The binder covers a mostly helical surface of a DNA alkylation repair protein from a Spirochaetales bacterium, where aromatic and aliphatic side chains mix with lysines, arginines and aspartates.

Target sequence: MVNRLKALADEGYRQFSQGLILDGKPLLGVRTPPLKAIAKELAKGGEKPPAGGLYHEETLLRGLVIAYLKINEEERLPLVEEFTDEIDNWAVCDLFCGALKSCQSHKELYLPLIRDLIEDDNPYKVRFAVVMLLAYFMEREDLNESLYLFERGVREHYYTEMGIAWGVATAFSHHSAIVKGWLENSPLPSKIKLMAIQKIRDSRRTPEEDREWAANLRKRIRG

The starting minibinder, 65 residues long: MPESLRKKVQEAIRRNPFSPRMAIIEIVDLIDSYPDLDPEDIKEILQLIKLFAEDFGFDDDDDFD

The two are predicted to dock like this:
């Protein structure tokens, strides 16, 4: 497998990605679309997820195969849990979460894992839980627990803090009235509230009245 | 492209890993603060935005039913 990945590697893309992905394993420089195509091919053939290796793209390929396998969700969930031990940067985390679309129809199976990982000492396991919530748990019936779990996930780590801010802004885009009241009263650190407010204000989809609300809340937090 | 601008573009992407739209908003604001950019610098920035959107976005192209 690694020789196939090396044949797809592009040095220009490797240098670009190296500036984006600051943690984890060395990069080969394989673009995501061909990597996903390999993962889909392997999953369609019923192949076992390849072992990780020395390179970032080997870890990512393994996660993508786990997400794409045509198996029962009860069989996938242990593989997902095991893979969270291998998440060592934001890109592996977020691309893996985005590929786990089967979670949308199996929320009850994923909630115990998410509740466990939000409390973990590993900030990338916490980020995994946060990104799963913002990706698949933004319906009205999910909202109260997702917001509570964002509060539980708070720790001193840049990618966890930004993930929570992103999650709050995503919840706002789905349920602005509820999230306004919640954010005004939430025990989230001011640092994270201000990051979420900035994401809300920067979205062109946010109505003007909500931008004004966000600006006023920012003043109250700062002042 | 100035190296300081390249780093800020990369930081904007890292702040918005699954929101190319939000990263683009920040990058456009960065461009406005660099009045001496020539057309080749702008083209380079647009190529970085394209790579980011293709490789890191949550898009529907991941449909694999």
């Amino acid at each position: 497998m690694v020789n196939r990945l090396k044949a797809l590697a592009d040095e220009g893309y490797r240098q670009f990605s190296q500036g984006l992905i600051l943690d984890g394993k060395p990069l080969l420089g394989v673009r995501t679309p061909p990597l996903k195509a390999i993962a889909k091919e392997l999953a369609k053939g019923g192949e076992k997820p390849p072992a990780g290796g020395l390179y970032h793209e080997e870890t990512l390929l393994r996660g993508l195969v786990i997400a794409y396998l045509k198996i029962n969700e009860e069989e996938r969930l242990p593989l997902v849990e095991e893979f969270t031990d291998e998440i060592d940067n934001w890109a592996v985390c977020d691309l893996f979460c985005g590929a786990l679309k089967s979670c949308q129809s199996h929320k009850e199976l994923y909630l115990p894992l998410i509740r466990d990982l939000i409390e973990d000492d590993n900030p990338y396991k916490v980020r995994f839980a946060v990104v799963m919530l913002l990706a698949y748990f933004m319906e009205r019936e999910d909202l109260n627990e997702s917001l509570y779990l964002f509060e539980r996930g708070v720790r001193e780590h840049y990618y966890t803090e930004m993930g929570i801010a992103w999650g709050v802004a995503t919840a706002f885009s789905h349920h602005s009235a509820i999230v306004k009241g919640w954010l005004e009263n939430s025990p989230l650190p001011s640092k994270i509230k201000l990051m979420a407010i900035q994401k809300i204000r920067d979205s062109r989809r946010t109505p003007e009245e909500d931008r004004e609300w966000a600006a006023n809340l920012r003043k109250r937090i700062r002042g | 492209m100035p190296e300081s601008l390249r780093k800020k573009v990369q930081e904007a992407i890292r702040r918005n890993p699954f929101s190319p739209r939000m990263a683009i908003i920040e990058i456009v604001d960065l461009i406005d603060s660099y009045p001496d950019l020539d057309p080749e610098d702008i083209k380079e920035i647009l190529q970085l935005i394209k790579l980011f959107a293709e490789d890191f976005g949550f898009d529907d192209d991941d449909d694999f039913d």

All structures and verdicts on binding here come from computation, not experiment. Each variant mutates the template, the best binder so far.

What happens on changing aspartate 55 to asparagine, in the binder's third helix?

Result: The calculation is indifferent, so the template stays. The neutral amide keeps the backbone hydrogen bonding with target Thr32 but loses the salt bridge to Arg31 and hydrogen bond to Tyr13. A new salt bridge from binder Asp62 to target Lys40 may compensate.

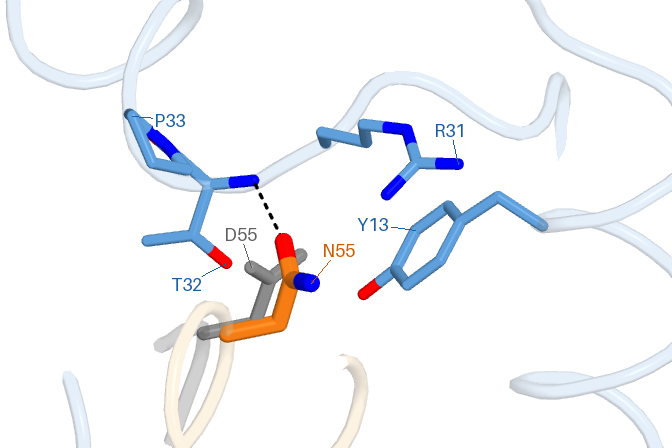
Aspartate 55 (gray) to asparagine (orange), with target Tyr13, Arg31, Thr32 and Pro33 in blue. Here and below, any dashes link polar atoms that lie close in one sampled model; the text follows the consensus of the predictions, so the two can differ.

What about aspartate 55 to arginine, with loop phenylalanine 18 to valine?

Result: The pair is strongly disfavored, and no reliable complex emerges. Arginine may repel target Arg31, and valine may lose phenylalanine's packing against target Asp94 and Trp166.

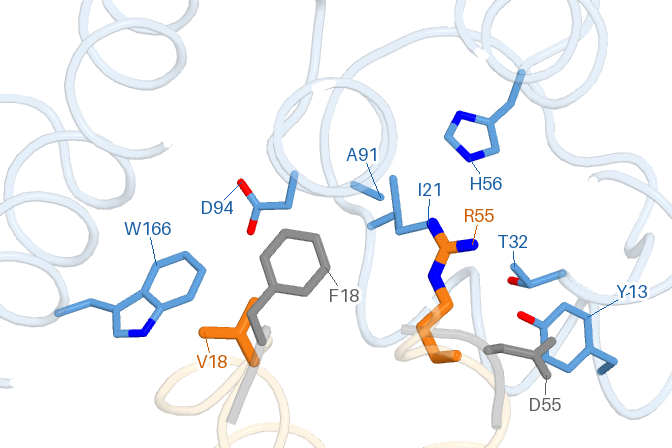
Aspartate 55 to arginine and phenylalanine 18 to valine, with target Tyr13, Thr32, Asp94 and Trp166.

Suppose we change phenylalanine 18 to aspartate and, in the fourth helix, aspartate 61 to histidine?

Result: The calculation favors this variant, which becomes the template. Binder Asp18 still touches target Trp166 and adds a salt bridge to Lys199, which loses its hydrogen bond from binder Asn16. Binder His61 makes no lasting contact, so the charge pair is the likelier cause, though it is not isolated.

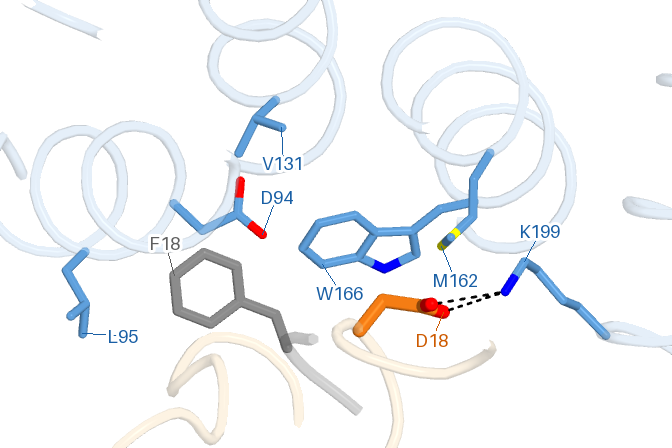
Phenylalanine 18 to aspartate, with target Asp94, Trp166 and Lys199.

How does proline 17 to isoleucine fare, in the loop after the first helix?

Result: It is strongly favored and carried forward. Proline rests against target Trp90, while isoleucine also reaches Tyr159 and Met162, probably burying more of this hydrophobic patch.

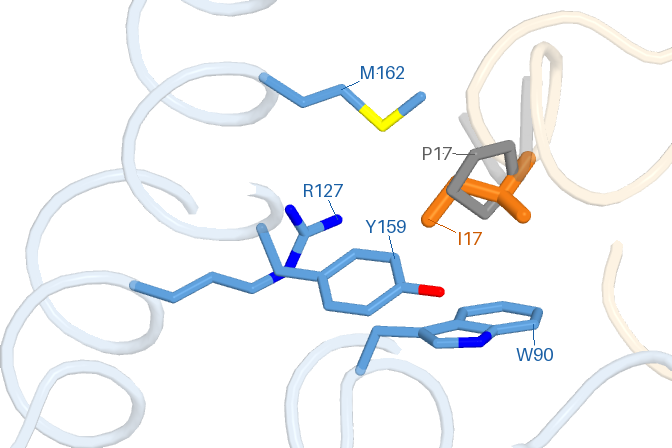
Proline 17 to isoleucine, with target Trp90, Tyr159 and Met162.

What follows from isoleucine 17 to proline plus phenylalanine 56 to methionine, in the third helix?

Result: The calculation strongly disfavors them and cannot place the binder reliably. The ring lying against target Leu20, Ile21, Trp90 and Ala91 is gone, but undoing the previous gain could alone explain the drop.

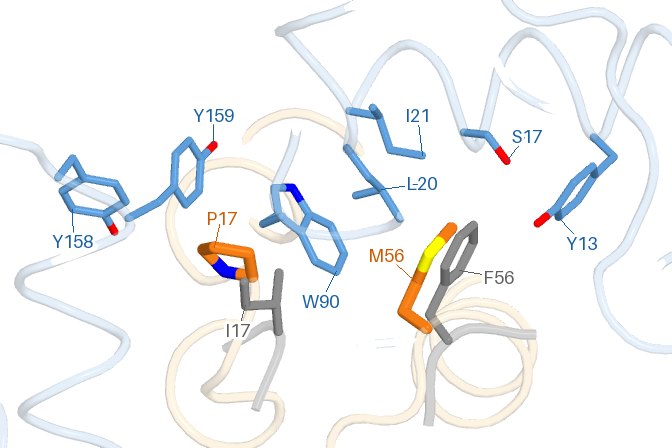
Isoleucine 17 to proline and phenylalanine 56 to methionine, with target Leu20, Ile21, Trp90 and Tyr159.

And aspartate 18 to isoleucine, with the terminal aspartate 65 to isoleucine?

Result: This variant is heavily disfavored. Binder Ile18 touches target Met162 and Trp166 but cannot pair with Lys199, while binder Ile65 only grazes target Arg205. The missing salt bridge is a plausible cause.

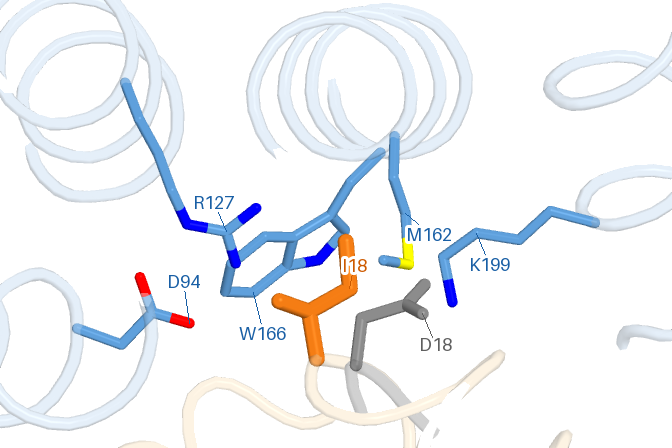
Aspartate 18 to isoleucine, with target Met162, Trp166 and Lys199.

What of arginine 21 to serine in the second helix, with leucine 51 to tyrosine in the third?

Result: The calculation disfavors the combination. Serine gives up arginine's hydrogen bond to the target's Asp202 backbone and its contact with Arg204. Tyrosine adds target Phe16 to leucine's partners, Tyr13 and Arg31, but its own effect remains unknown.

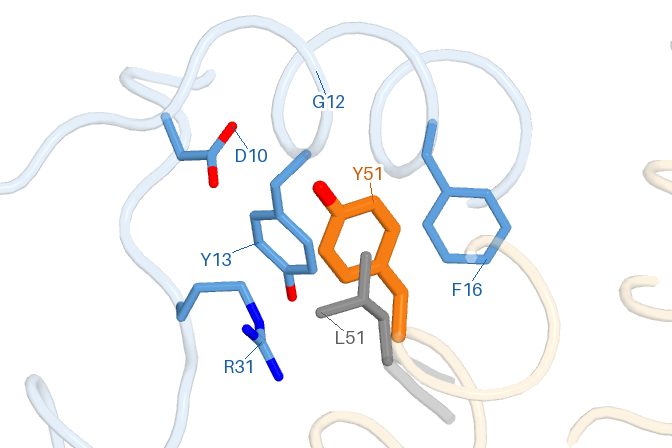
Leucine 51 to tyrosine, with target Tyr13, Phe16 and Arg31.

Where does arginine 14 to leucine, in the first helix, lead alongside leucine 51 to glutamate?

Result: Together they are strongly disfavored. Position 14 keeps target Leu20 but loses Leu22 and its hydrogen bond to the Gly19 backbone. Binder Glu51 gains a salt bridge to target Arg31 as binder Glu54 loses its own, suggesting that the acids compete.

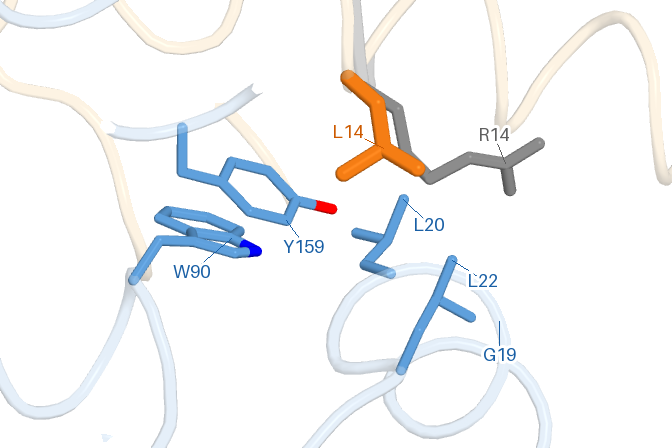
Arginine 14 to leucine, with target Gly19, Leu20 and Leu22.

What does histidine 61 to glycine do?

Result: It is neither favored nor disfavored, and the template keeps histidine. Neither residue holds a steady contact with the target, which may explain the tolerance.

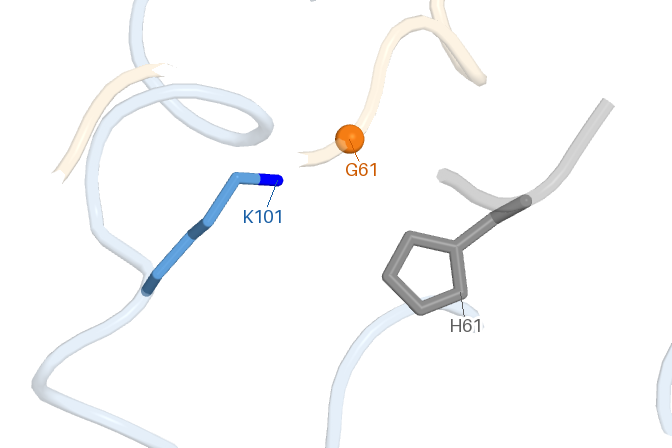
Histidine 61 to glycine, with target Lys101 and the old binder overlaid on the new pose.

How about phenylalanine 52 to leucine, in the third helix?

Result: The calculation disfavors it by a wide margin. Phenylalanine sits against target Phe16, which leucine scarcely reaches. Binder Gln10 also loses target Leu20, and binder Phe56 loses target Ala91, so the ring may brace the surrounding interface.

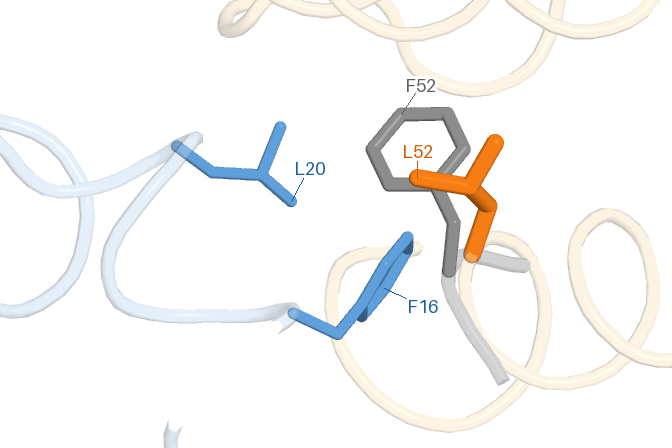
Phenylalanine 52 to leucine, with target Phe16 and Leu20.

What does aspartate 55 to asparagine do on the present template?

Result: Here it is disfavored. The salt bridge to target Arg31 and hydrogen bond to Tyr13 vanish again, now with no new salt bridge elsewhere. A mutation tolerated in one background can be costly in another.

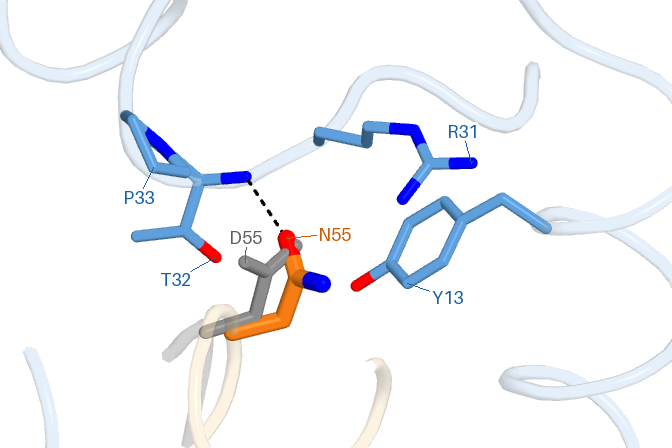
Aspartate 55 to asparagine, with target Tyr13, Arg31 and Thr32.

Suppose we combine phenylalanine 52 to valine with phenylalanine 64 to threonine, in the fourth helix?

Result: The variant is strongly disfavored. Valine still touches target Phe16, and binder position 64 has no stable contact before or after, so these contacts explain little. As with leucine, losing the ring at 52 may matter.

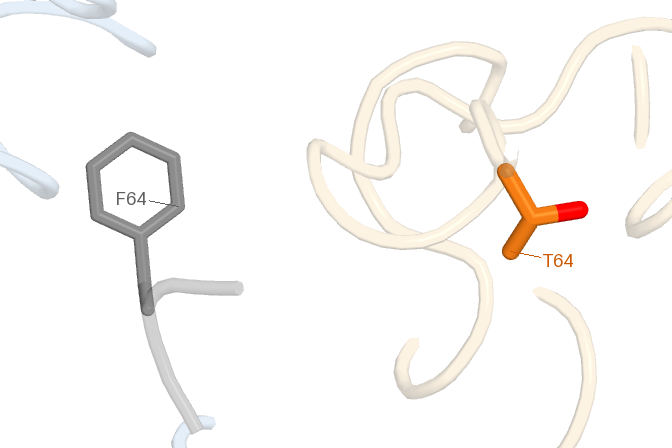
Phenylalanine 64 to threonine, with the old binder overlaid on the new pose and no target residue near enough to draw.

What comes of glutamine 10 to glutamate, in the first helix, with aspartate 55 to glutamate?

Result: Strongly disfavored by the calculation, the pair yields no dependable complex. Glutamate cannot donate glutamine's hydrogen bond to the target's Phe16 backbone, and at 55 it keeps the charge but may be too long.

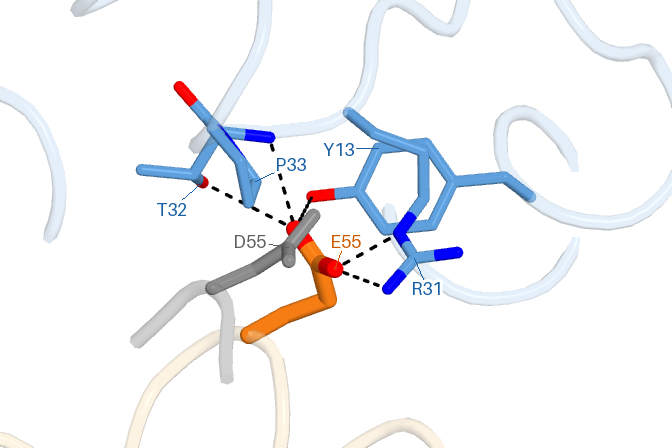
Aspartate 55 to glutamate, with target Tyr13, Arg31 and Thr32.

And glutamine 10 to histidine with phenylalanine 56 to histidine?

Result: These mutations are heavily disfavored, leaving the binder's placement uncertain. Histidine may be too polar for the patch around target Ile21 and Trp90, or may fit poorly beside Gly19 and Leu20.

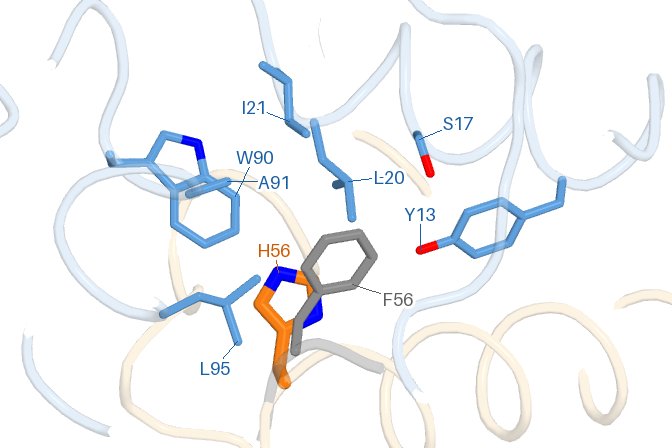
Phenylalanine 56 to histidine, with target Leu20, Ile21 and Trp90.

How does aspartate 55 to alanine fare?

Result: The calculation strongly disfavors it and finds no trustworthy arrangement. A methyl group cannot form aspartate's polar links to target Tyr13 and Arg31, which suggests that this position anchors the binder.

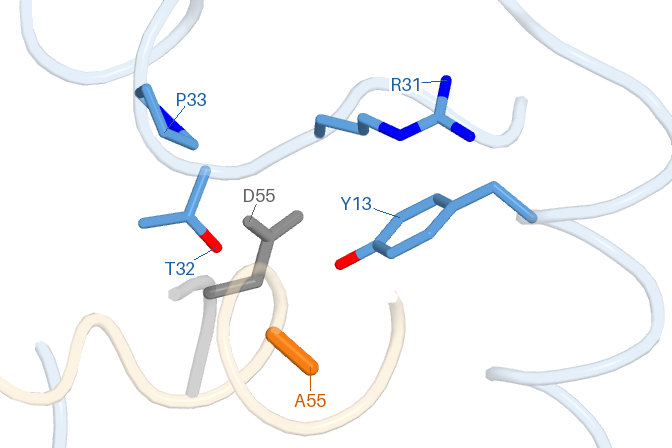
Aspartate 55 to alanine, with target Tyr13, Arg31 and Thr32.

What about leucine 48 to tryptophan and phenylalanine 56 to tyrosine, both in the third helix?

Result: The pair is favored, and both enter the template. Tryptophan offers target Phe16 a broader face than leucine. Tyrosine keeps target Ile21, Trp90 and Ala91, trades Leu20 for Leu95, and adds a hydrogen bond to Tyr13. Either mutation could supply the gain.

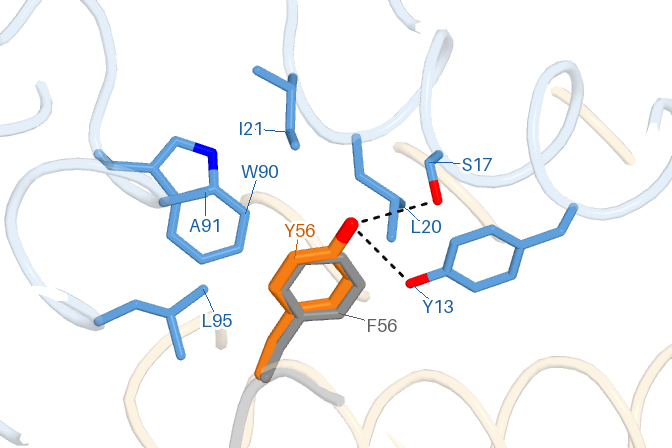
Phenylalanine 56 to tyrosine, with target Tyr13, Ile21, Trp90 and Leu95.

What happens with glutamine 10 to serine and aspartate 55 to glutamine?

Result: This variant is strongly disfavored. The short serine loses target Leu20 and the hydrogen bonds to the Gln15 and Phe16 backbone. Binder Gln55 lacks the salt bridge to target Arg31 and hydrogen bond to Tyr13. Both sets of losses may contribute.

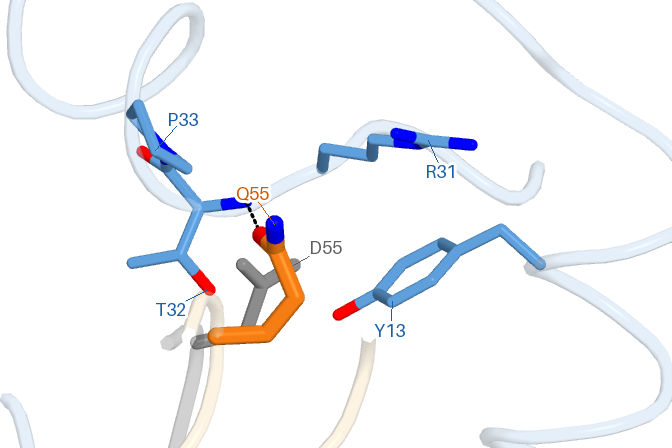
Aspartate 55 to glutamine, with target Tyr13, Arg31 and Thr32.

The best binder carries Ile17, Asp18, Trp48, Tyr56 and His61. The calculation strongly favors it over the start and predicts its interface with confidence.

Its sequence: MPESLRKKVQEAIRRNIDSPRMAIIEIVDLIDSYPDLDPEDIKEILQWIKLFAEDYGFDDHDDFD

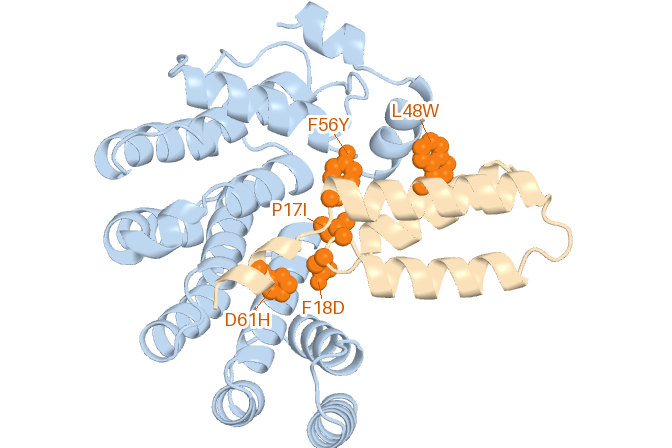
The final complex, with the target pale blue, the binder pale orange and the mutated side chains as orange spheres.

So what does this target want? In the binder's first loop, the predictions favor hydrophobic isoleucine at 17 against target Trp90 and Tyr159, the only gain traced to a single mutation. They also appear to favor an acid at 18, facing target Lys199.

Along the third helix, they favor aspartate at 55 for target Tyr13, Arg31 and Thr32, and phenylalanine at 52 for target Phe16. Tryptophan at 48 and tyrosine at 56 are favored as a pair, supplying aromatic packing and a hydrogen bond. Binder Gln10, Arg14 and Arg21 hydrogen-bond to the target backbone and seem worth keeping, though each is changed only alongside another position.

The predictions argue against replacing the ring at 52 with a smaller aliphatic group, and against replacing aspartate at 55, where even asparagine is at best neutral. More tentatively, they discourage crowding another acid around target Arg31.